Exploring a minibinder's interface with a phage tail protein

The target is a phage tail protein, or possibly one domain of it.

Target sequence: MASLKDLIRKAQDIRHQDDVEIPEWVPGARFRVTGLPSGDWEAYQNSLTKMTRKDSADSIEMSVKSRKAEIVAKALRDQETGELVFPDLREGIAILSKRSAGIVGGLFDLCRHLSDDNKDFTVRVQEAEAGFGDGQS

The binder is a 76-residue miniprotein that starts as: SSELIKVSNYKLKDGTKVKLYAKAYRDSKGKYWIEEVYAEKNGELIKLPDAQVRPPTDNLKEHFFVMYPDSIAALN

In silico complex, binder last:
């Protein structure tokens, strides 16, 4: 009988979104975006904390853009093959850093949502709606 | 064909009450594809900025707030 450890190791608890279209990049192409494990989000948060403690404001802004590009590079896949669009992470960061902040930011937000790392955003929406009536999901 | 769907009520930071809409169509799997988003403010329907990343969804309300943060910011 498999141990709880072995069962956890095999678990499929990370969500993905198929049918993602980015017409300004490749009209008609369909992408997959996956969530990322907690380790990647901890690393992301730690890198932001480090920057705000030691860097100038301009250096922080540039580094934040690069950190979002890193998350997106790990999450963006070709829907048909399931393979990473950017199998070389450093190259993916370099390419994504030259693309629209709106597109990279949208992919980042989707990845964060699929990782269940955006509960604060959902709570804020619910709080903003409380004065109208039944705004519950 | 696409239809205009009320997604949520929303209160701006200044207290103004608006209604959020999505013009969306349903695919064969029953998922929504958002084409455009709007706010109704003071009886006027105002088109909001498009999202540049467009996944389908079966939860328009949650999806709107996840994928259209700039549109929400533009209302304030």

The site combines target loop residues, including Gln17 to Glu24, with helical residues between Gly102 and Glu129. Nobody has measured binding here: all structures and effects come from computational prediction. Every mutation is in the binder, and each variant is built on and compared with the running best, initially the starting design.

Problem: The binder's helical Phe65 rests against target Phe121 and Val125. What does Phe65Val do?

Solution: It is predicted to be very harmful. The model cannot place this variant reliably, perhaps because valine is too short to fill the ring's space.

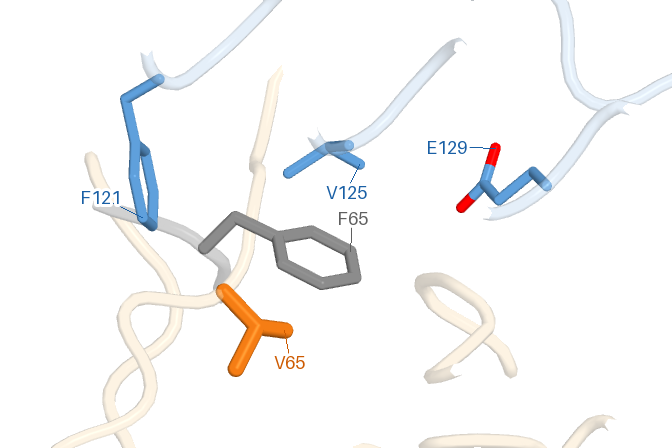
Phe65Val overlaid on the earlier pose near target Phe121, Val125 and Glu129, with the old side chain gray, the new orange and target residues blue. These views use one predicted model apiece and draw its polar contacts as dashes; the text counts only contacts that most of the models share.

Problem: How does Phe65Ile fare against the same target pair, Phe121 and Val125?

Solution: The prediction is harmful, though less so than for valine, and the binding position is again uncertain. Isoleucine is hydrophobic too, but probably cannot replace a broad, flat ring.

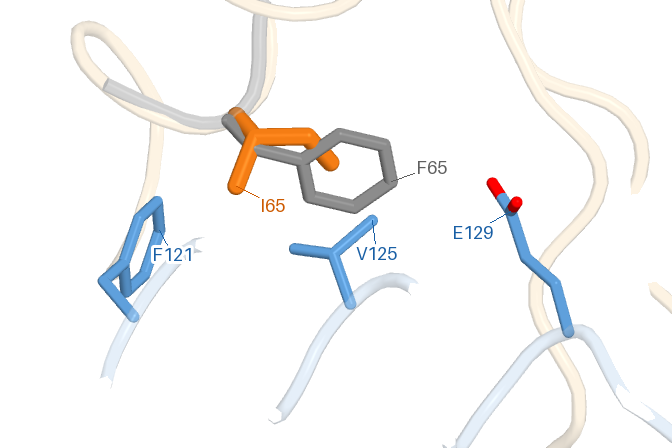
Phe65Ile overlaid on the earlier pose near target Phe121, Val125 and Glu129.

Problem: Glu62, in the same binder helix, lies against target His113. What follows from Glu62Ser?

Solution: A very harmful effect is predicted, with no dependable arrangement of the complex. Serine may lack the reach to meet the histidine.

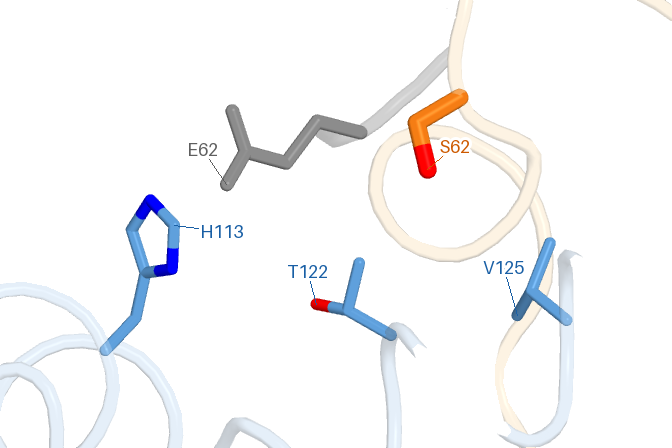
Glu62Ser overlaid on the earlier pose near target His113, Thr122 and Val125.

Problem: Binder Trp33, on a strand, touches target Asp19, Glu21 and Arg30. Binder Pro56, in a loop, touches Asp19 and hydrogen-bonds through its backbone to Gln17. What about Trp33Lys with Pro56Val?

Solution: The pair is predicted to be very harmful, leaving the binder without a clear placement. Losing either tryptophan's broad surface or proline's rigidity could be responsible.

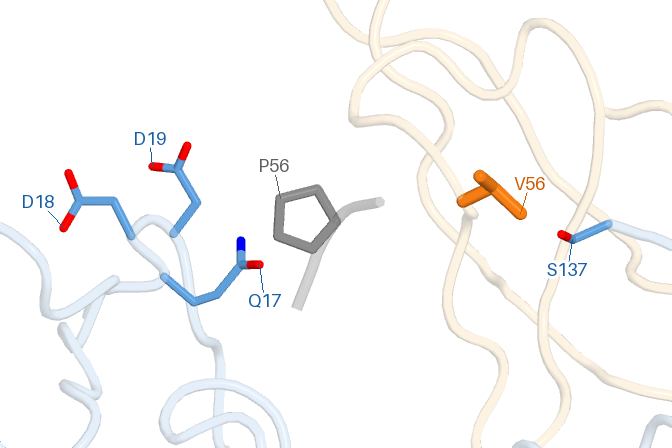
Pro56Val overlaid on the earlier pose near target Gln17, Asp18 and Asp19.

Problem: In the binder helix, Phe65 meets target Phe121 and Val125, while Met67 meets Gly106 and Leu110. How do Phe65Trp and Met67Glu fare together?

Solution: They are predicted to be very harmful, and no trustworthy pose emerges. Tryptophan may be too bulky, or glutamate's charge may be costly against a nonpolar patch; this variant cannot tell us which.

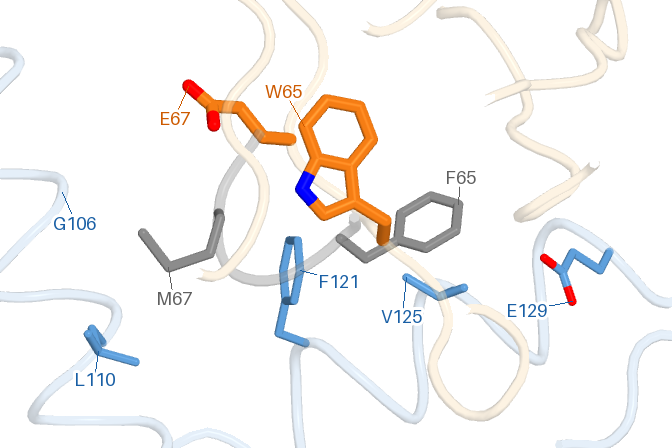
Phe65Trp and Met67Glu overlaid on the earlier pose near target Gly106, Leu110, Phe121 and Val125.

Problem: The binder's loop residue Pro55 contacts target Gln17 and Leu110. What happens with Pro55Phe?

Solution: This mutation is predicted to be very helpful, and it enters the running best. Phenylalanine keeps both contacts and adds target Val20. The larger ring probably fills hydrophobic space between the target's loop and helix that proline left open.

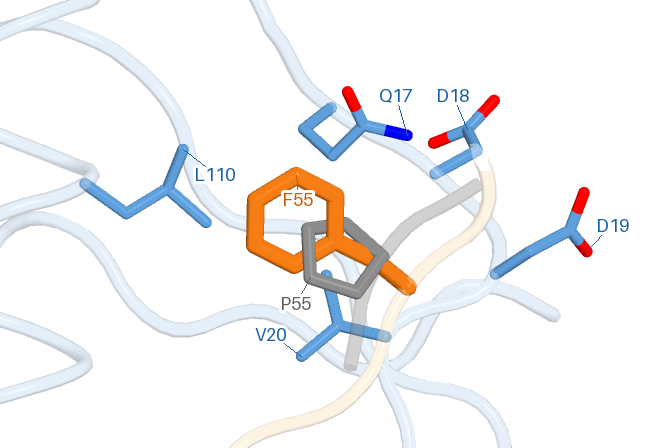
Pro55Phe with target Gln17, Val20 and Leu110.

Problem: Binder Arg54, in that loop, makes a backbone-to-backbone hydrogen bond and a salt bridge with target Glu21. Binder Met67 lies on Gly106 and Leu110. What do Arg54Thr and Met67Ala do together?

Solution: The combination is predicted to be harmful. Thr54 keeps the backbone bond but not the salt bridge, Ala67 makes no lasting contact, and binder Val53 loses target Gly106. Reduced nonpolar packing is a plausible cause, although neither mutation is tested alone.

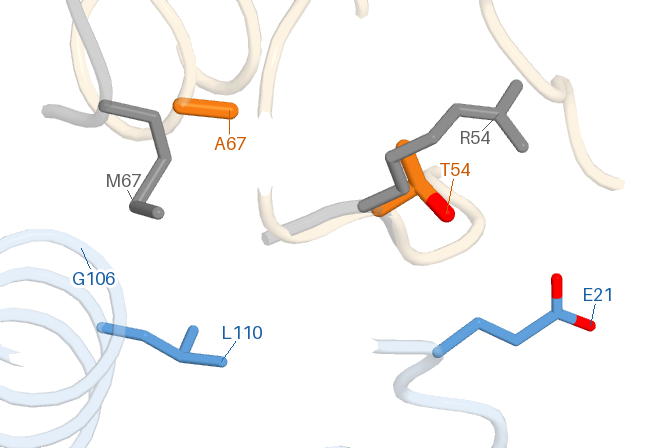
Arg54Thr and Met67Ala with target Glu21, Gly106 and Leu110.

Problem: Neither Ser71 in the binder helix nor Asn76 at the chain's end touches the target consistently. What comes of Ser71Tyr with Asn76Gln?

Solution: Predicted to be helpful, both join Phe55 in the running best. Neither new residue makes steady contact, though binder Phe65 gains target Ala128 and binder Gln52 loses Gly102. These small shifts do not explain the gain, and neither mutation can claim it alone.

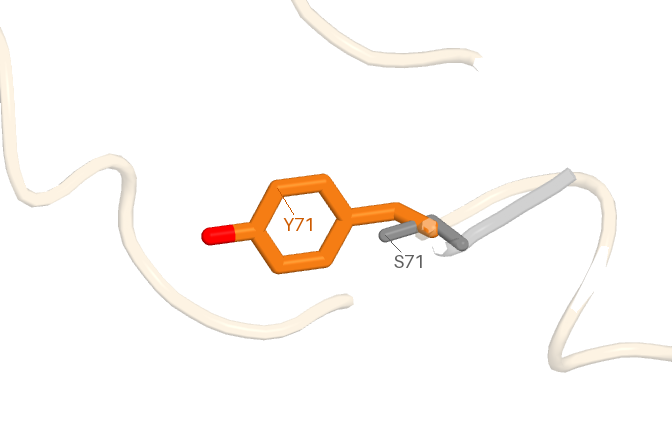
Ser71Tyr, with no target residue near enough to draw.

Problem: Binder Glu62 now hydrogen-bonds to target His113 and lies against both it and Phe121. Binder Val66, a helical turn away, also touches His113. What about Glu62Arg with Val66Ala?

Solution: The predicted effect is very harmful. Arg62 has no stable contact and Ala66 only grazes His113. The binder shifts, losing hydrogen bonds from its Ser8 to target Glu129 and its Gln52 to Glu24, plus packing between its Val53 and Ile103. Reversing one charge while shortening a neighbor probably unseats the helix.

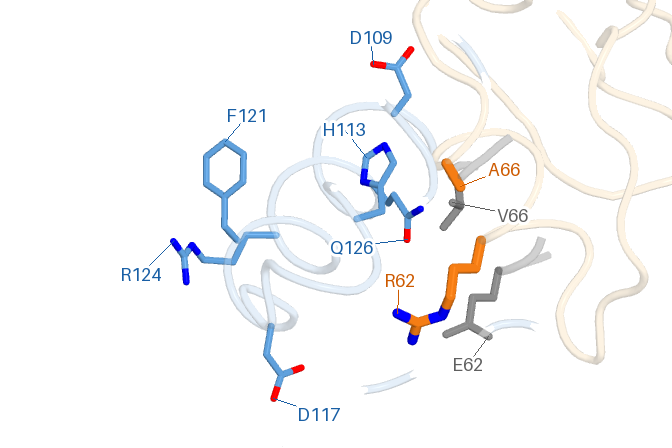
Glu62Arg and Val66Ala with target residues including His113, Phe121 and Arg124.

Problem: Val37, on a binder strand, has no regular contact with the target. What does Val37Pro do?

Solution: It is predicted to be harmless but brings no gain, so the running best keeps valine. Pro37 makes no steady contact either. Proline often disrupts strands, yet this position appears to tolerate it.

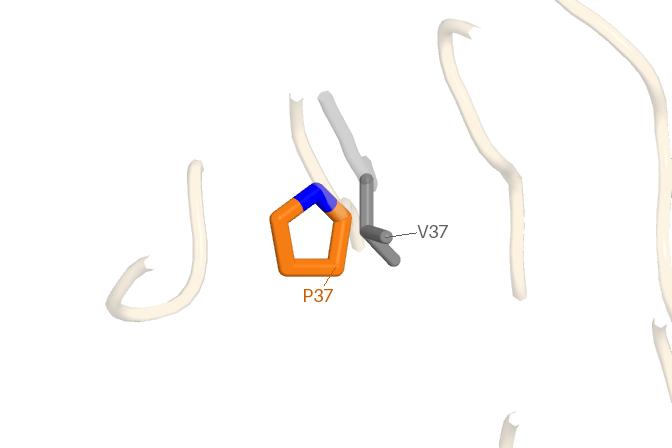
Val37Pro, with no target residue within drawing range.

Problem: Ser8, on the binder's first strand, hydrogen-bonds to target Glu129. How does Ser8Tyr fare?

Solution: The model predicts a harmful change. Tyrosine leans on Glu129 without the hydrogen bond. Both side chains carry a hydroxyl, but tyrosine's probably sits too far out to serve the same partner.

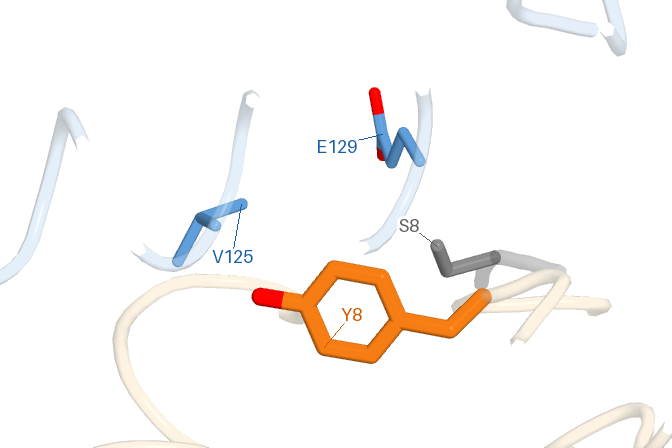
Ser8Tyr with target Val125 and Glu129.

Problem: Lys17, on the binder's second strand, contacts target Phe132. What follows from Lys17Arg?

Solution: This swap is predicted to be harmless, with no real advantage, and is not kept. Arginine retains Phe132 and adds a hydrogen bond to the backbone of target Gly131. Such a bond at the interface's edge may be worth little because water competes for it.

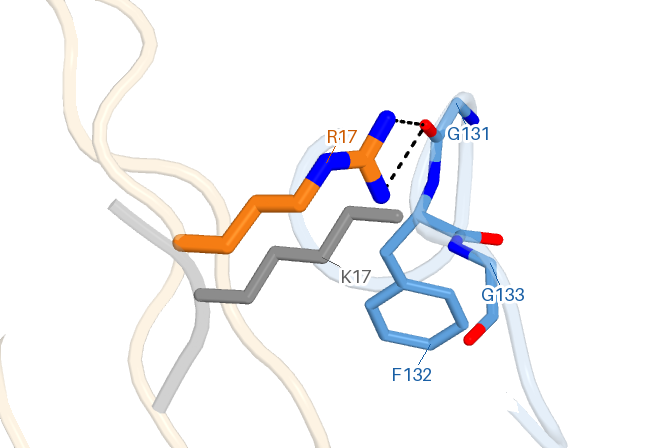
Lys17Arg with target Gly131, Phe132 and Gly133.

Problem: Binder Arg54 still has its backbone bond and salt bridge to target Glu21. What happens with Arg54Phe?

Solution: The prediction is harmless, essentially a tie, and arginine stays. Phe54 keeps the backbone bond and trades the salt bridge for packing on target Pro23. Elsewhere, binder Gln52 gains a hydrogen bond to Ser100 and Lys61 packs against Glu129, while Trp33 loses Asp19 and Val53 loses Gly106. The salt bridge seems replaceable, which points tentatively to Met67Ala in the earlier pairing with Arg54Thr.

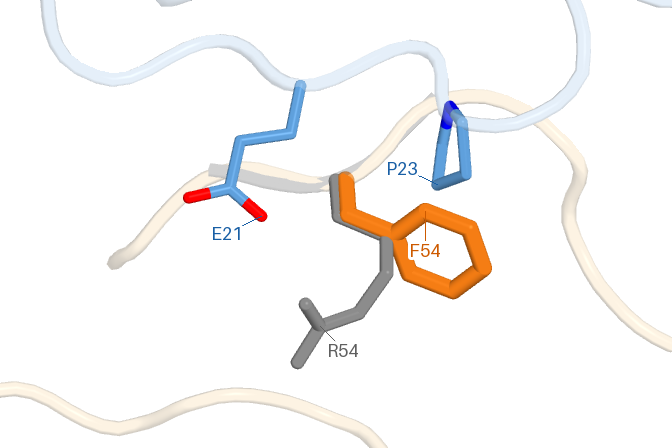
Arg54Phe with target Glu21 and Pro23.

Problem: Binder Tyr10, on the first strand, touches target Ala128. Binder Gln52, in a loop, hydrogen-bonds to Glu24 and touches Ile103. What about Tyr10Phe with Gln52Ala?

Solution: Together they are predicted to be harmful. Both packing contacts survive, but the Glu24 bond disappears; binder Glu62 also loses target Phe121, and Phe65 loses Ala128. The missing hydrogen bond is a likely cause, though Tyr10Phe may contribute.

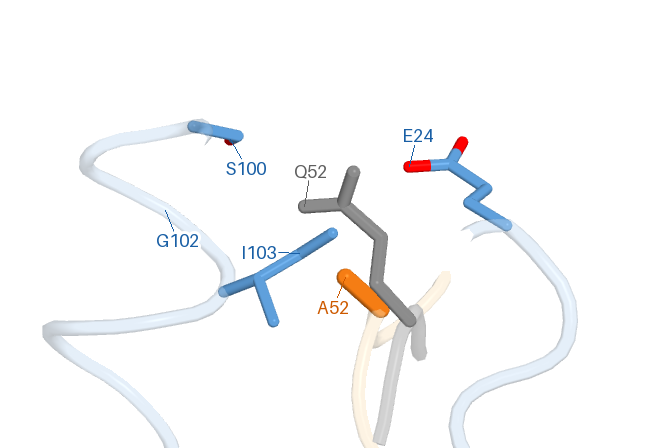
Gln52Ala with target Glu24, Ser100, Gly102 and Ile103.

Problem: Pro49, on the binder's fourth strand, makes no sustained target contact. What does Pro49Gly do?

Solution: It is predicted to be helpful and is carried into the running best. Glycine makes no steady contact either. Indeed, binder Val53 loses target Gly106, Arg54 its salt bridge to Glu21, and Glu62 its hydrogen bond to His113. The contacts do not account for the improvement; a freer backbone is one possibility.

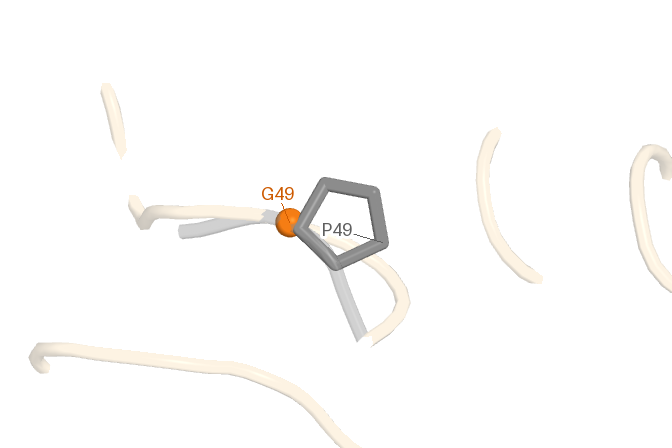
Pro49Gly, with no target residue close enough to show.

Problem: Binder Asn9, on the first strand, only brushes target Glu129, while binder Trp33 lies over Asp19 and Glu21. How do Asn9His and Trp33Lys fare together?

Solution: They are predicted to be very harmful. His9 touches target Phe132, and Lys33 forms a salt bridge with Glu21 but sits near the similarly charged Arg30. Binder Tyr10 gains Phe132 and Phe65 gains Ala128, while Glu62 loses His113. Charge repulsion and the lost ring may outweigh the additions. Both variants containing Trp33Lys do badly, though neither isolates it.

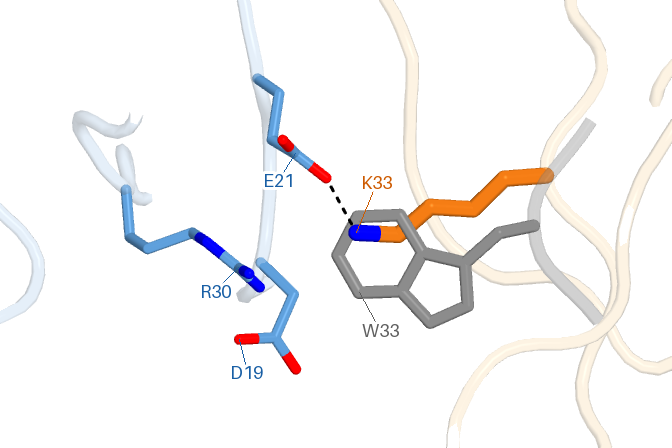
Trp33Lys with target Asp19, Glu21 and Arg30.

The best design overall carries Pro49Gly, Pro55Phe, Ser71Tyr and Asn76Gln. It is predicted to be a large improvement on the start, with a confidently modelled interface.

Final sequence: SSELIKVSNYKLKDGTKVKLYAKAYRDSKGKYWIEEVYAEKNGELIKLGDAQVRFPTDNLKEHFFVMYPDYIAALQ

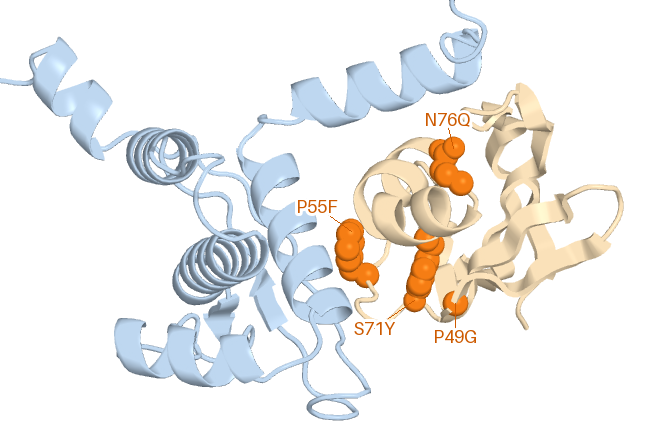
The final complex, with the target pale blue, the binder pale orange and the changed side chains as orange spheres.

For this target, the predictions favor well-fitted aromatic rings: binder Phe55 against target Gln17, Val20 and Leu110, and binder Phe65 against Phe121 and Val125. They also favor a glutamate at binder position 62 reaching His113 and a small hydrogen-bonding serine at 8 facing Glu129.

With less certainty, because the evidence comes from paired mutations, they favor keeping the binder's Trp33 and Pro56 against the target's Asp19 loop, Gln52 bonded to Glu24, and nonpolar Val66 and Met67 on the target's helical surface. Binder Val53 on Ile103 and Leu107, and Lys61 paired with Glu129, also support the modelled interface but are untested. Position 54 bonds to Glu21 through its backbone and accepts arginine or phenylalanine. Gly49 and the Tyr71 and Gln76 pair are favored without steady target contact.

The predictions argue against smaller branched side chains at binder position 65, serine at 62 and tyrosine at 8, and more tentatively against positive charge at 33 or 62 and a charged or very small residue at 67.